# Reading an antibody interface on a bacterial STAS domain

A tryptophan, the only one in the target sequence, sits in a helix at the binding site, between an arginine and a serine. The target is a bacterial STAS domain-containing protein, and the binder is an antibody Fv. All structures here are computed, and every verdict on binding is a prediction drawn from a modeled interface, with nothing measured.

Target sequence: MLRITPLSQTEEETVIRIEGQVTGADVVLVDQEIQARFEQTRRLILDLQGLKHIDREGLHMLKRWSANALVLRGSSPFVRTLLDNHGLSGGLEQVEG

Starting design: VH: EVQLVQSGAEVKKPGASVKVSCKASGYTDKYYAIYWVRQAPGQGLEWIGEIGIYYGAKNFNEKFKSRATLTVDTSTSTAYLELSSLRSEDTAVYYCARIFRENYWGQGTLVTVSS VL: DIQMTQSPSSLSASVGDRVTITCKASQNVRKQLAWFQQKPGKAPKGLIRSASTLYSGVPSRFSGSGSGTDFTLTISSLQPEDFATYYCQQMYSLPITFGQGTKVEIK

Predicted structure:
């Protein structure tokens, strides 16, 4: 089950939390949310602390946005390994503190 | 206001490599990508790839992936495209751009590959 | 790869004419479509992003519409500076691909 929760929203920066699974049809929902948020903000941060699983199409979708102002934050060790294996480690912001 | 200034025209022989630079001046947001696009004489636009300025994340057109190298030097605000194993069909004007949420294009760099 | 096909390949028009250019994607690109203008010897210039959002500084005579596979760029009243080649571009799926271009000429 996918849940998308806005945590903060400014013209400069928006943070949304992605929880549960990003698989199948949910990949399209996350992609549409990212596109819509980039209409409103310069930098988009995805908080991945509650993300349990992401499939290959979800990883490909995140890769497509990765060169732009998309930042991935707070992934679990398992999800971090998936992100690293798909060339997304450079977009991971370490949580300071 | 961002301005993208590219290196000058190049003439190369088949099999050589070329490295095109793209220097950003003015205030530079570090969370956007530099896109590389080329245009052969009398032809349309072809995307080569893109590189994120801050994280160095890269996406390539598969056509170029084995021959193209994208890098950034954040200390000089300069992005680079290197294209190896040049062929005559690589003759084109090469552009760098920041185009997703922005509308900045370099002036273009003509690369001519001839025997 | 998603193929982008523009129509017409070229057109002739007079100052003041309403001009319509279409772009058809081989697959659904949602609204992740942009339009660019290019004059001879110059870099392309963005006109529209996300199918219908004008870039800053673009005159309001330009408008974009569509979603999915069928998109339209409209110039409501053609001006002398609008004679150029126009390209659509999709950013939904890698590789990013452009239409073949539409040349808008005087007359």
């Amino acid at each position: 089950m996918l849940r998308i929760t806005p945590l903060s929203q400014t013209e400069e920066e928006t943070v949304i939390r992605i929880e549960g699974q990003v698989t199948g049809a949910d990949v399209v929902l996350v992609d549409q949310e990212i596109q819509a948020r980039f209409e409103q903000t310069r930098r988009l941060i995805l908080d991945l602390q509650g993300l349990k699983h992401i499939d290959r199409e979800g990883l490909h979708m995140l890769k497509r946005w990765s060169a732009n102002a998309l930042v991935l934050r707070g992934s679990s060790p398992f999800v971090r390994t998936l992100l690293d294996n798909h060339g997304l480690s450079g977009g991971l912001e370490q949580v300071e503190g | 206001e961002v301005q993208l200034v590219q290196s000058g025209a190049e003439v190369k022989k088949p099999g050589a490599s070329v490295k095109v630079s793209c220097k950003a001046s003015g205030y530079t947001d570090k969370y956007y990508a530099i896109y590389w696009v080329r245009q052969a004489p009398g032809q349309g636009l072809e995307w080569i790839g893109e590189i994120g300025i801050y994280y160095g994340a890269k996406n390539f057109n598969e056509k170029f992936k084995s021959r193209a190298t994208l890098t950034v030097d954040t200390s000089t605000s300069t992005a680079y495209l290197e294209l190896s194993s040049l062929r005559s069909e690589d003759t084109a004007v090469y552009y760098c751009a920041r185009i997703f949420r922005e509308n900045y294009w370099g002036q273009g760099t003509l690369v001519t590959v001839s025997s | 790869d998603i193929q982008m096909t523009q129509s017409p390949s070229s057109l002739s028009a007079s100052v003041g004419d309403r001009v319509t250019i279409t772009c058809k994607a081989s697959q659904n690109v949602r609204k992740q479509l942009a339009w660019f203008q290019q004059k001879p010897g110059k870099a392309p210039k963005g006109l529209i992003r996300s199918a219908s959002t004008l870039y800053s500084g673009v005159p309001s005579r330009f408008s974009g519409s569509g979603s999915g596979t069928d998109f339209t760029l409209t110039i409501s009243s053609l001006q002398p500076e609008d004679f150029a080649t126009y390209y659509c571009q999709q950013m939904y799926s890698l590789p990013i691909t452009f239409g073949q271009g539409t040349k808008v000429e005087i007359k």

Numbering is sequential along each chain, with antibody residues marked heavy or light. Each variant is made from the template, the best design so far.

Variant 1. The mutations are G to Y at heavy position 52 in CDR-H2 and L to I at light position 94 in CDR-L3. The glycine grazes target A67, and the leucine rests against target R64. The predicted effect is much weaker binding, so the template stays. No reliable pose emerges, though a ring may simply not fit where glycine sits.

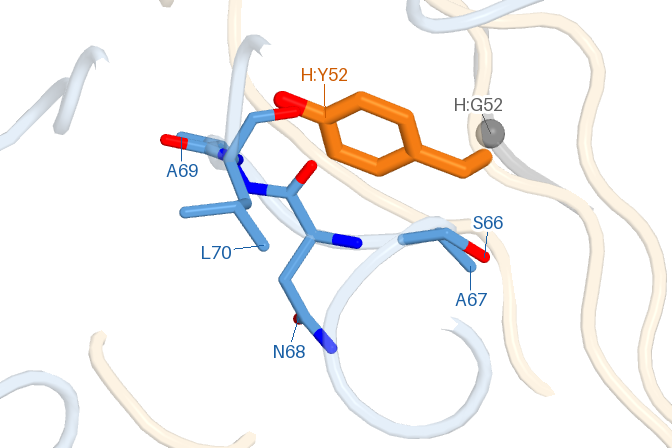
G to Y at heavy position 52, overlaid on the template's pose near target S66, A67 and N68, with the old residue gray, the new one orange and the target blue. Each close-up shows one of several predicted models, with close polar atoms joined by dashes; the text follows the consensus of the predictions, so the two can differ.

Variant 2. R to W at heavy position 101 in CDR-H3 accompanies R to S at light framework position 49. The heavy arginine contacts target F38 and hydrogen-bonds to the target T41 backbone, while the light arginine forms a salt bridge with target E39. In silico, affinity falls far below the template's. The pose is uncertain, but losing those polar interactions is a plausible cause.

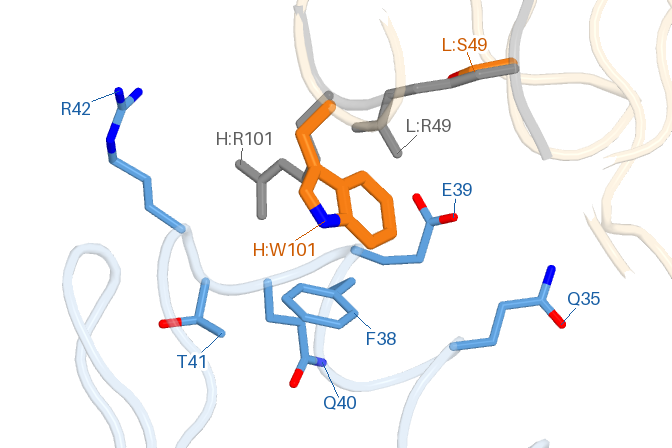
R to W at heavy position 101 and R to S at light position 49, overlaid on the template's pose near target F38, E39 and T41.

Variant 3. Y to N at heavy position 55 comes with R to Y at light position 30 in CDR-L1. The old tyrosine lies against target V71, G90 and G91, and the arginine against target V28. I'd call this pair a predicted winner for binding, and it becomes the template. Heavy N55 hydrogen-bonds to the target S66 backbone, light Y30 keeps the V28 contact, and heavy Y54 gains a hydrogen bond to target R43. A short amide may suit exposed backbone, although either mutation could be responsible.

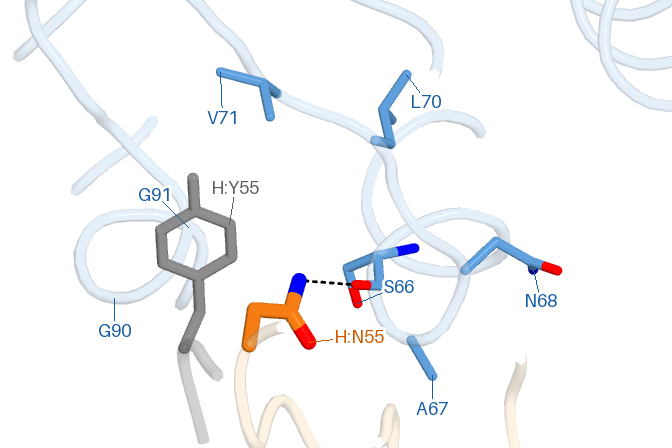
Y to N at heavy position 55, near target S66, V71 and G90.

Variant 4. Y to F at heavy position 54 changes a CDR-H2 residue that hydrogen-bonds to target R43 and contacts target R43, A69 and V71. Benchmarked against the template, it ranks about equally for predicted binding and is not kept. Phenylalanine still meets target R43 and A69, suggesting that the hydroxyl adds little.

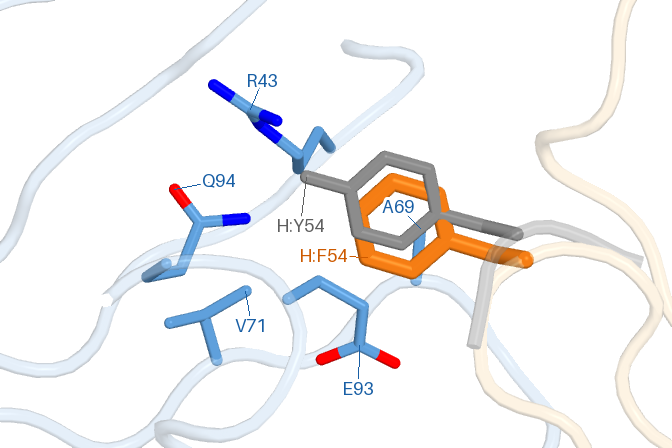
Y to F at heavy position 54, near target R43, A69 and V71.

Variant 5. A to I at heavy position 57 joins I to R at light position 96. The alanine touches target S66, and the light isoleucine has no persistent partner on the target. Engagement is expected to intensify, and both mutations carry forward. Heavy I57 reaches target K63, S66, L88 and G90, while light R96 hydrogen-bonds to the target R64 backbone. Both longer side chains seem to span unused space, so the credit cannot be divided.

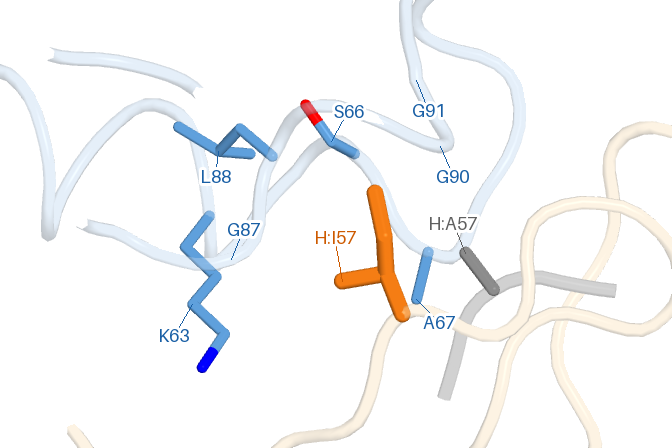
A to I at heavy position 57, near target K63, S66, L88 and G90.

Variant 6. F to L at heavy position 100 is paired with Y to E at light position 92. The phenylalanine nestles against target F38, W65 and N68, and the tyrosine makes a backbone hydrogen bond with target R64. The expected effect is that binding gets much weaker. Heavy L100 retains only target N68. Light E92 adds a salt bridge to target R64 but sits near the like charge of target D31. Lost aromatic packing, repulsion or both may outweigh the new bridge.

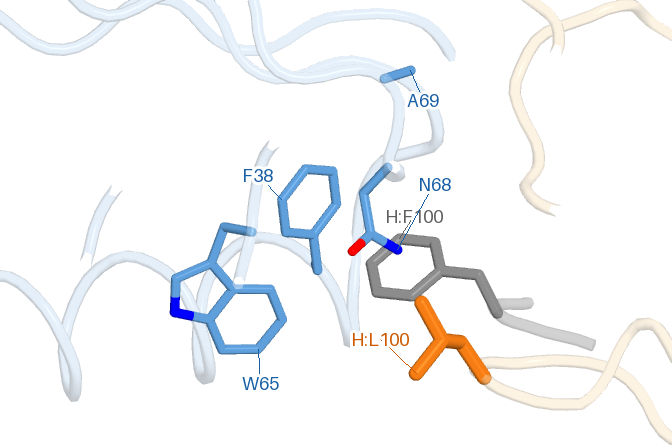
F to L at heavy position 100, near target F38, W65 and N68.

Variant 7. The mutations are Y to W at heavy position 32 in CDR-H1 and G to F at heavy position 52. Both old residues brush target A67, and the tyrosine also brushes target N68. Computed affinity declines sharply relative to the template. There is no trustworthy pose, as with the earlier ring at heavy 52, which suggests crowding there without clearing the tryptophan.

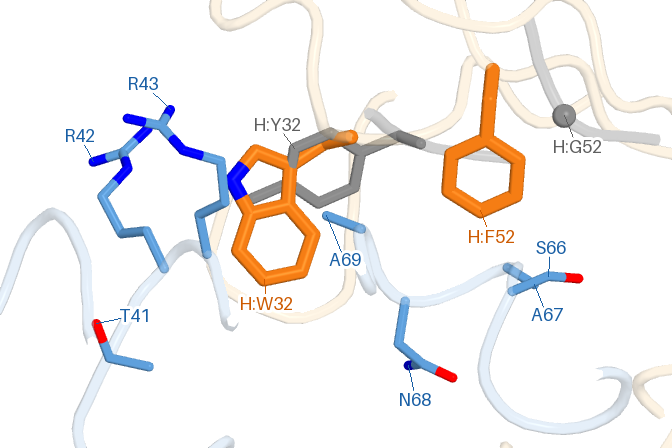
G to F at heavy position 52 and Y to W at heavy position 32, near target R42, A67 and N68.

Variant 8. L to I at light position 94 now appears alone, replacing the leucine against target R64. I'd call it neutral for predicted binding, and the leucine stays. Isoleucine only skims R64, while a hydrogen bond to target D31 passes from light Q32 to light Y92. Although the template has changed, this points to heavy 52 as the trouble in variant 1.

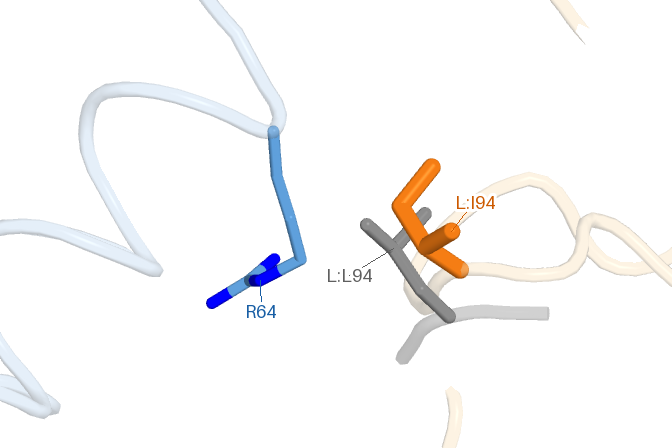
L to I at light position 94, beside target R64.

Variant 9. A to I at heavy position 33 comes with Y to M at light position 92. The alanine sits against target A67, their backbones hydrogen-bonded, and the tyrosine has its backbone bond with target R64. Against the template, this variant ranks far lower for modeled binding. Light M92 keeps its bond. Heavy I33 contacts target A67 and N68 but loses the backbone pairing, and heavy Y35 loses its hydrogen bond to target N68. Extra bulk may be prying this close fit apart.

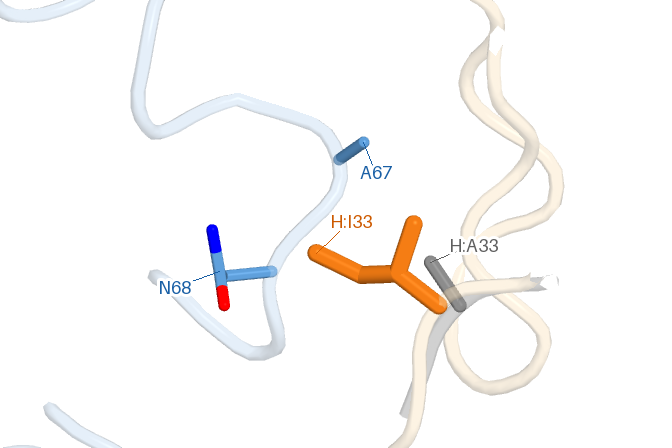
A to I at heavy position 33, near target A67 and N68, with the old binder overlaid on the new pose.

Variant 10. Y to H at heavy position 54 replaces a tyrosine that by now has no lasting target contact. Modeled engagement strengthens, and histidine enters the template. It lightly touches target S66, A67, N68, L70 and V71, while heavy A33 gains contact with target N68. The smaller ring may let the loop settle, but such faint contacts explain little.

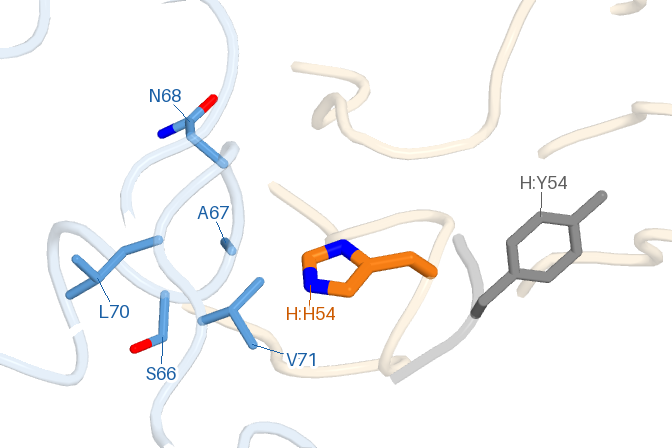
Y to H at heavy position 54, near target S66, N68 and V71.

Variant 11. N to I at heavy position 55 accompanies Y to W at light position 30. The asparagine bonds to the target S66 backbone and touches target G90, while the tyrosine lies on target V28 and Q32. The predicted effect is weaker binding. Light W30 keeps the same partners, whereas heavy I55 shifts to target G91. Its side chain cannot hydrogen-bond, a loss that may outweigh new polar contacts elsewhere.

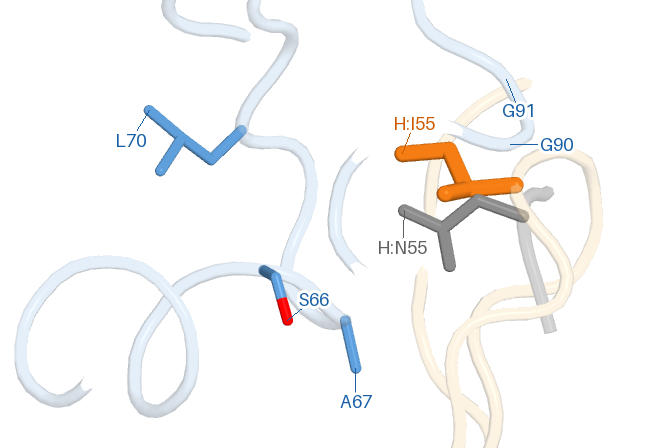
N to I at heavy position 55, near target S66, G90 and G91.

Variant 12. K to E at heavy position 58 joins M to S at light position 91. The old residues only graze target K63 and R64, respectively. In silico, affinity improves over the template, and both are kept. The new residues remain just as peripheral, but heavy Y31 gains a backbone-to-backbone hydrogen bond with target A69, and heavy Y32 bonds to the target R42 backbone. The benefit may be indirect, through better charge balance near target K63 or less bulk in CDR-L3.

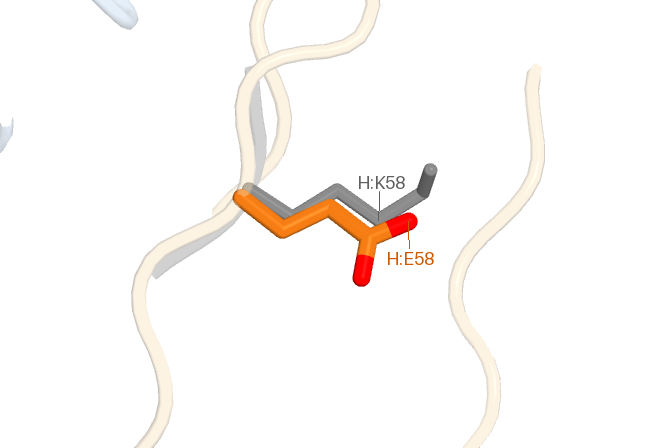
K to E at heavy position 58, with no target residue close enough to draw.

Variant 13. S to A at light position 50 changes a CDR-L2 residue that hydrogen-bonds to target E39. Benchmarked against the template, it ranks about level for predicted binding, and serine stays. Alanine makes only glancing contact with target Q35 and E39. The bond may be dispensable because light R49 and T53 also lie by that glutamate.

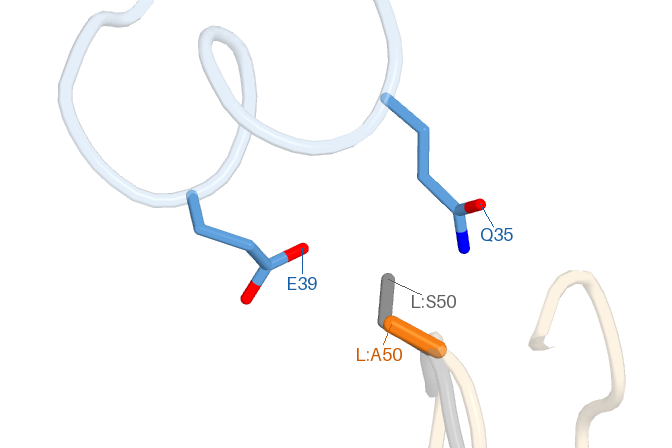
S to A at light position 50, near target Q35 and E39.

Variant 14. H to N at heavy position 54 comes with Y to F at light position 92. The histidine brushes target S66 and N68, while the tyrosine contacts target D31 and makes its backbone bond with target R64. Predicted binding ranks alongside the template's, and neither is adopted. Heavy N54 has no consistent contact, and light F92 preserves both interactions, so this hydroxyl also seems expendable.

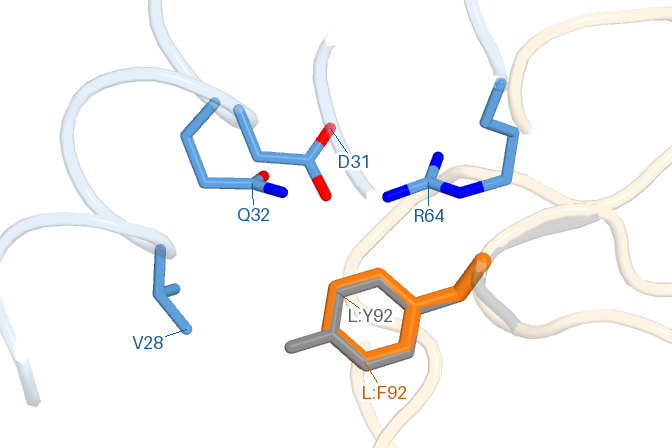
Y to F at light position 92, near target D31 and R64.

Variant 15. T to N at light position 53 is paired with S to Y at light position 91. The threonine hydrogen-bonds to target E39, and the serine skims target R64. Engagement is expected to fade. Light N53 keeps its bond and light Y91 grazes target Q35, but the heavy Y31 and Y32 bonds gained in variant 12 disappear. This fits the idea that bulk at light 91 affects how the heavy chain sits, though no variant isolates it.

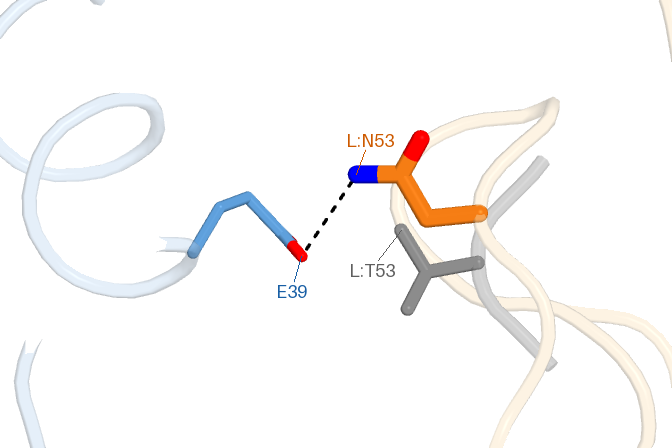
T to N at light position 53, beside target E39.

Variant 16. The mutations are N to Y at heavy position 55 and Y to R at light position 30. The asparagine engages target S66 and G90, and the tyrosine covers target V28 and Q32. This reverses variant 3, and the predicted effect is much weaker binding. Heavy Y55 meets target V71, G90 and G91 and hydrogen-bonds to target E93, but loses the S66 backbone bond. Light R30 scarcely reaches its partners. Either loss could matter.

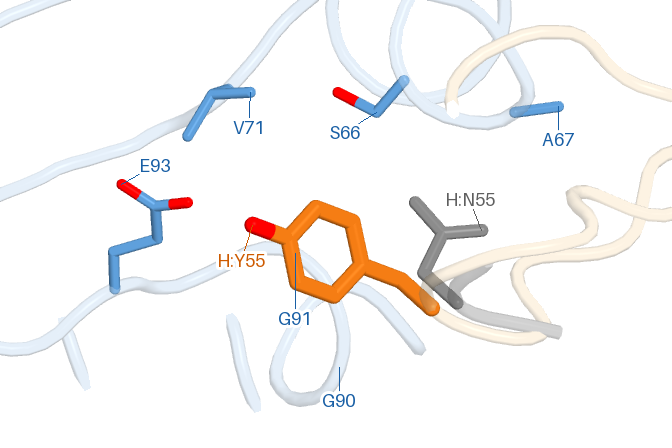
N to Y at heavy position 55, near target S66, G90 and E93.

The best design is variant 12, predicted to bind far better than the start. Its mutations leave it with heavy H54, N55, I57 and E58, and light Y30, S91 and R96.

Final design: VH: EVQLVQSGAEVKKPGASVKVSCKASGYTDKYYAIYWVRQAPGQGLEWIGEIGIHNGIENFNEKFKSRATLTVDTSTSTAYLELSSLRSEDTAVYYCARIFRENYWGQGTLVTVSS VL: DIQMTQSPSSLSASVGDRVTITCKASQNVYKQLAWFQQKPGKAPKGLIRSASTLYSGVPSRFSGSGSGTDFTLTISSLQPEDFATYYCQQSYSLPRTFGQGTKVEIK

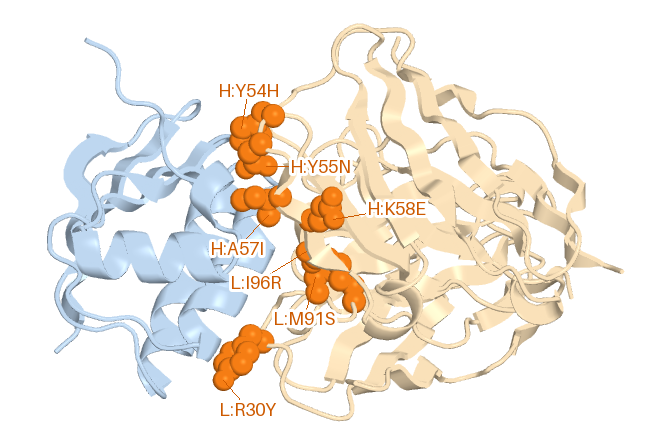
The final complex, with the target pale blue, the binder pale orange and side chains that differ from the start as orange spheres.

What does this target want? The predictions favor a close fit along the target backbone from R64 to A69, with hydrogen-bond donors such as heavy N55 and light R96, and a branched hydrophobic residue at heavy 57 reaching target L88. They favor aromatic rings at heavy 100, against target F38 and W65, and at light 30, against target V28 and Q32, where the best design has tyrosine. They also favor keeping heavy R101 by the target T41 backbone and light R49 by target E39. Most of these preferences are inferred from paired mutations.

At heavy 54, histidine is predicted to beat tyrosine, while conservative changes at light 50, 92 and 94 appear tolerated. The predictions argue against bulk at heavy 33, heavy 52 and probably light 91, against isoleucine or tyrosine at heavy 55, and possibly against a negative charge beside target D31.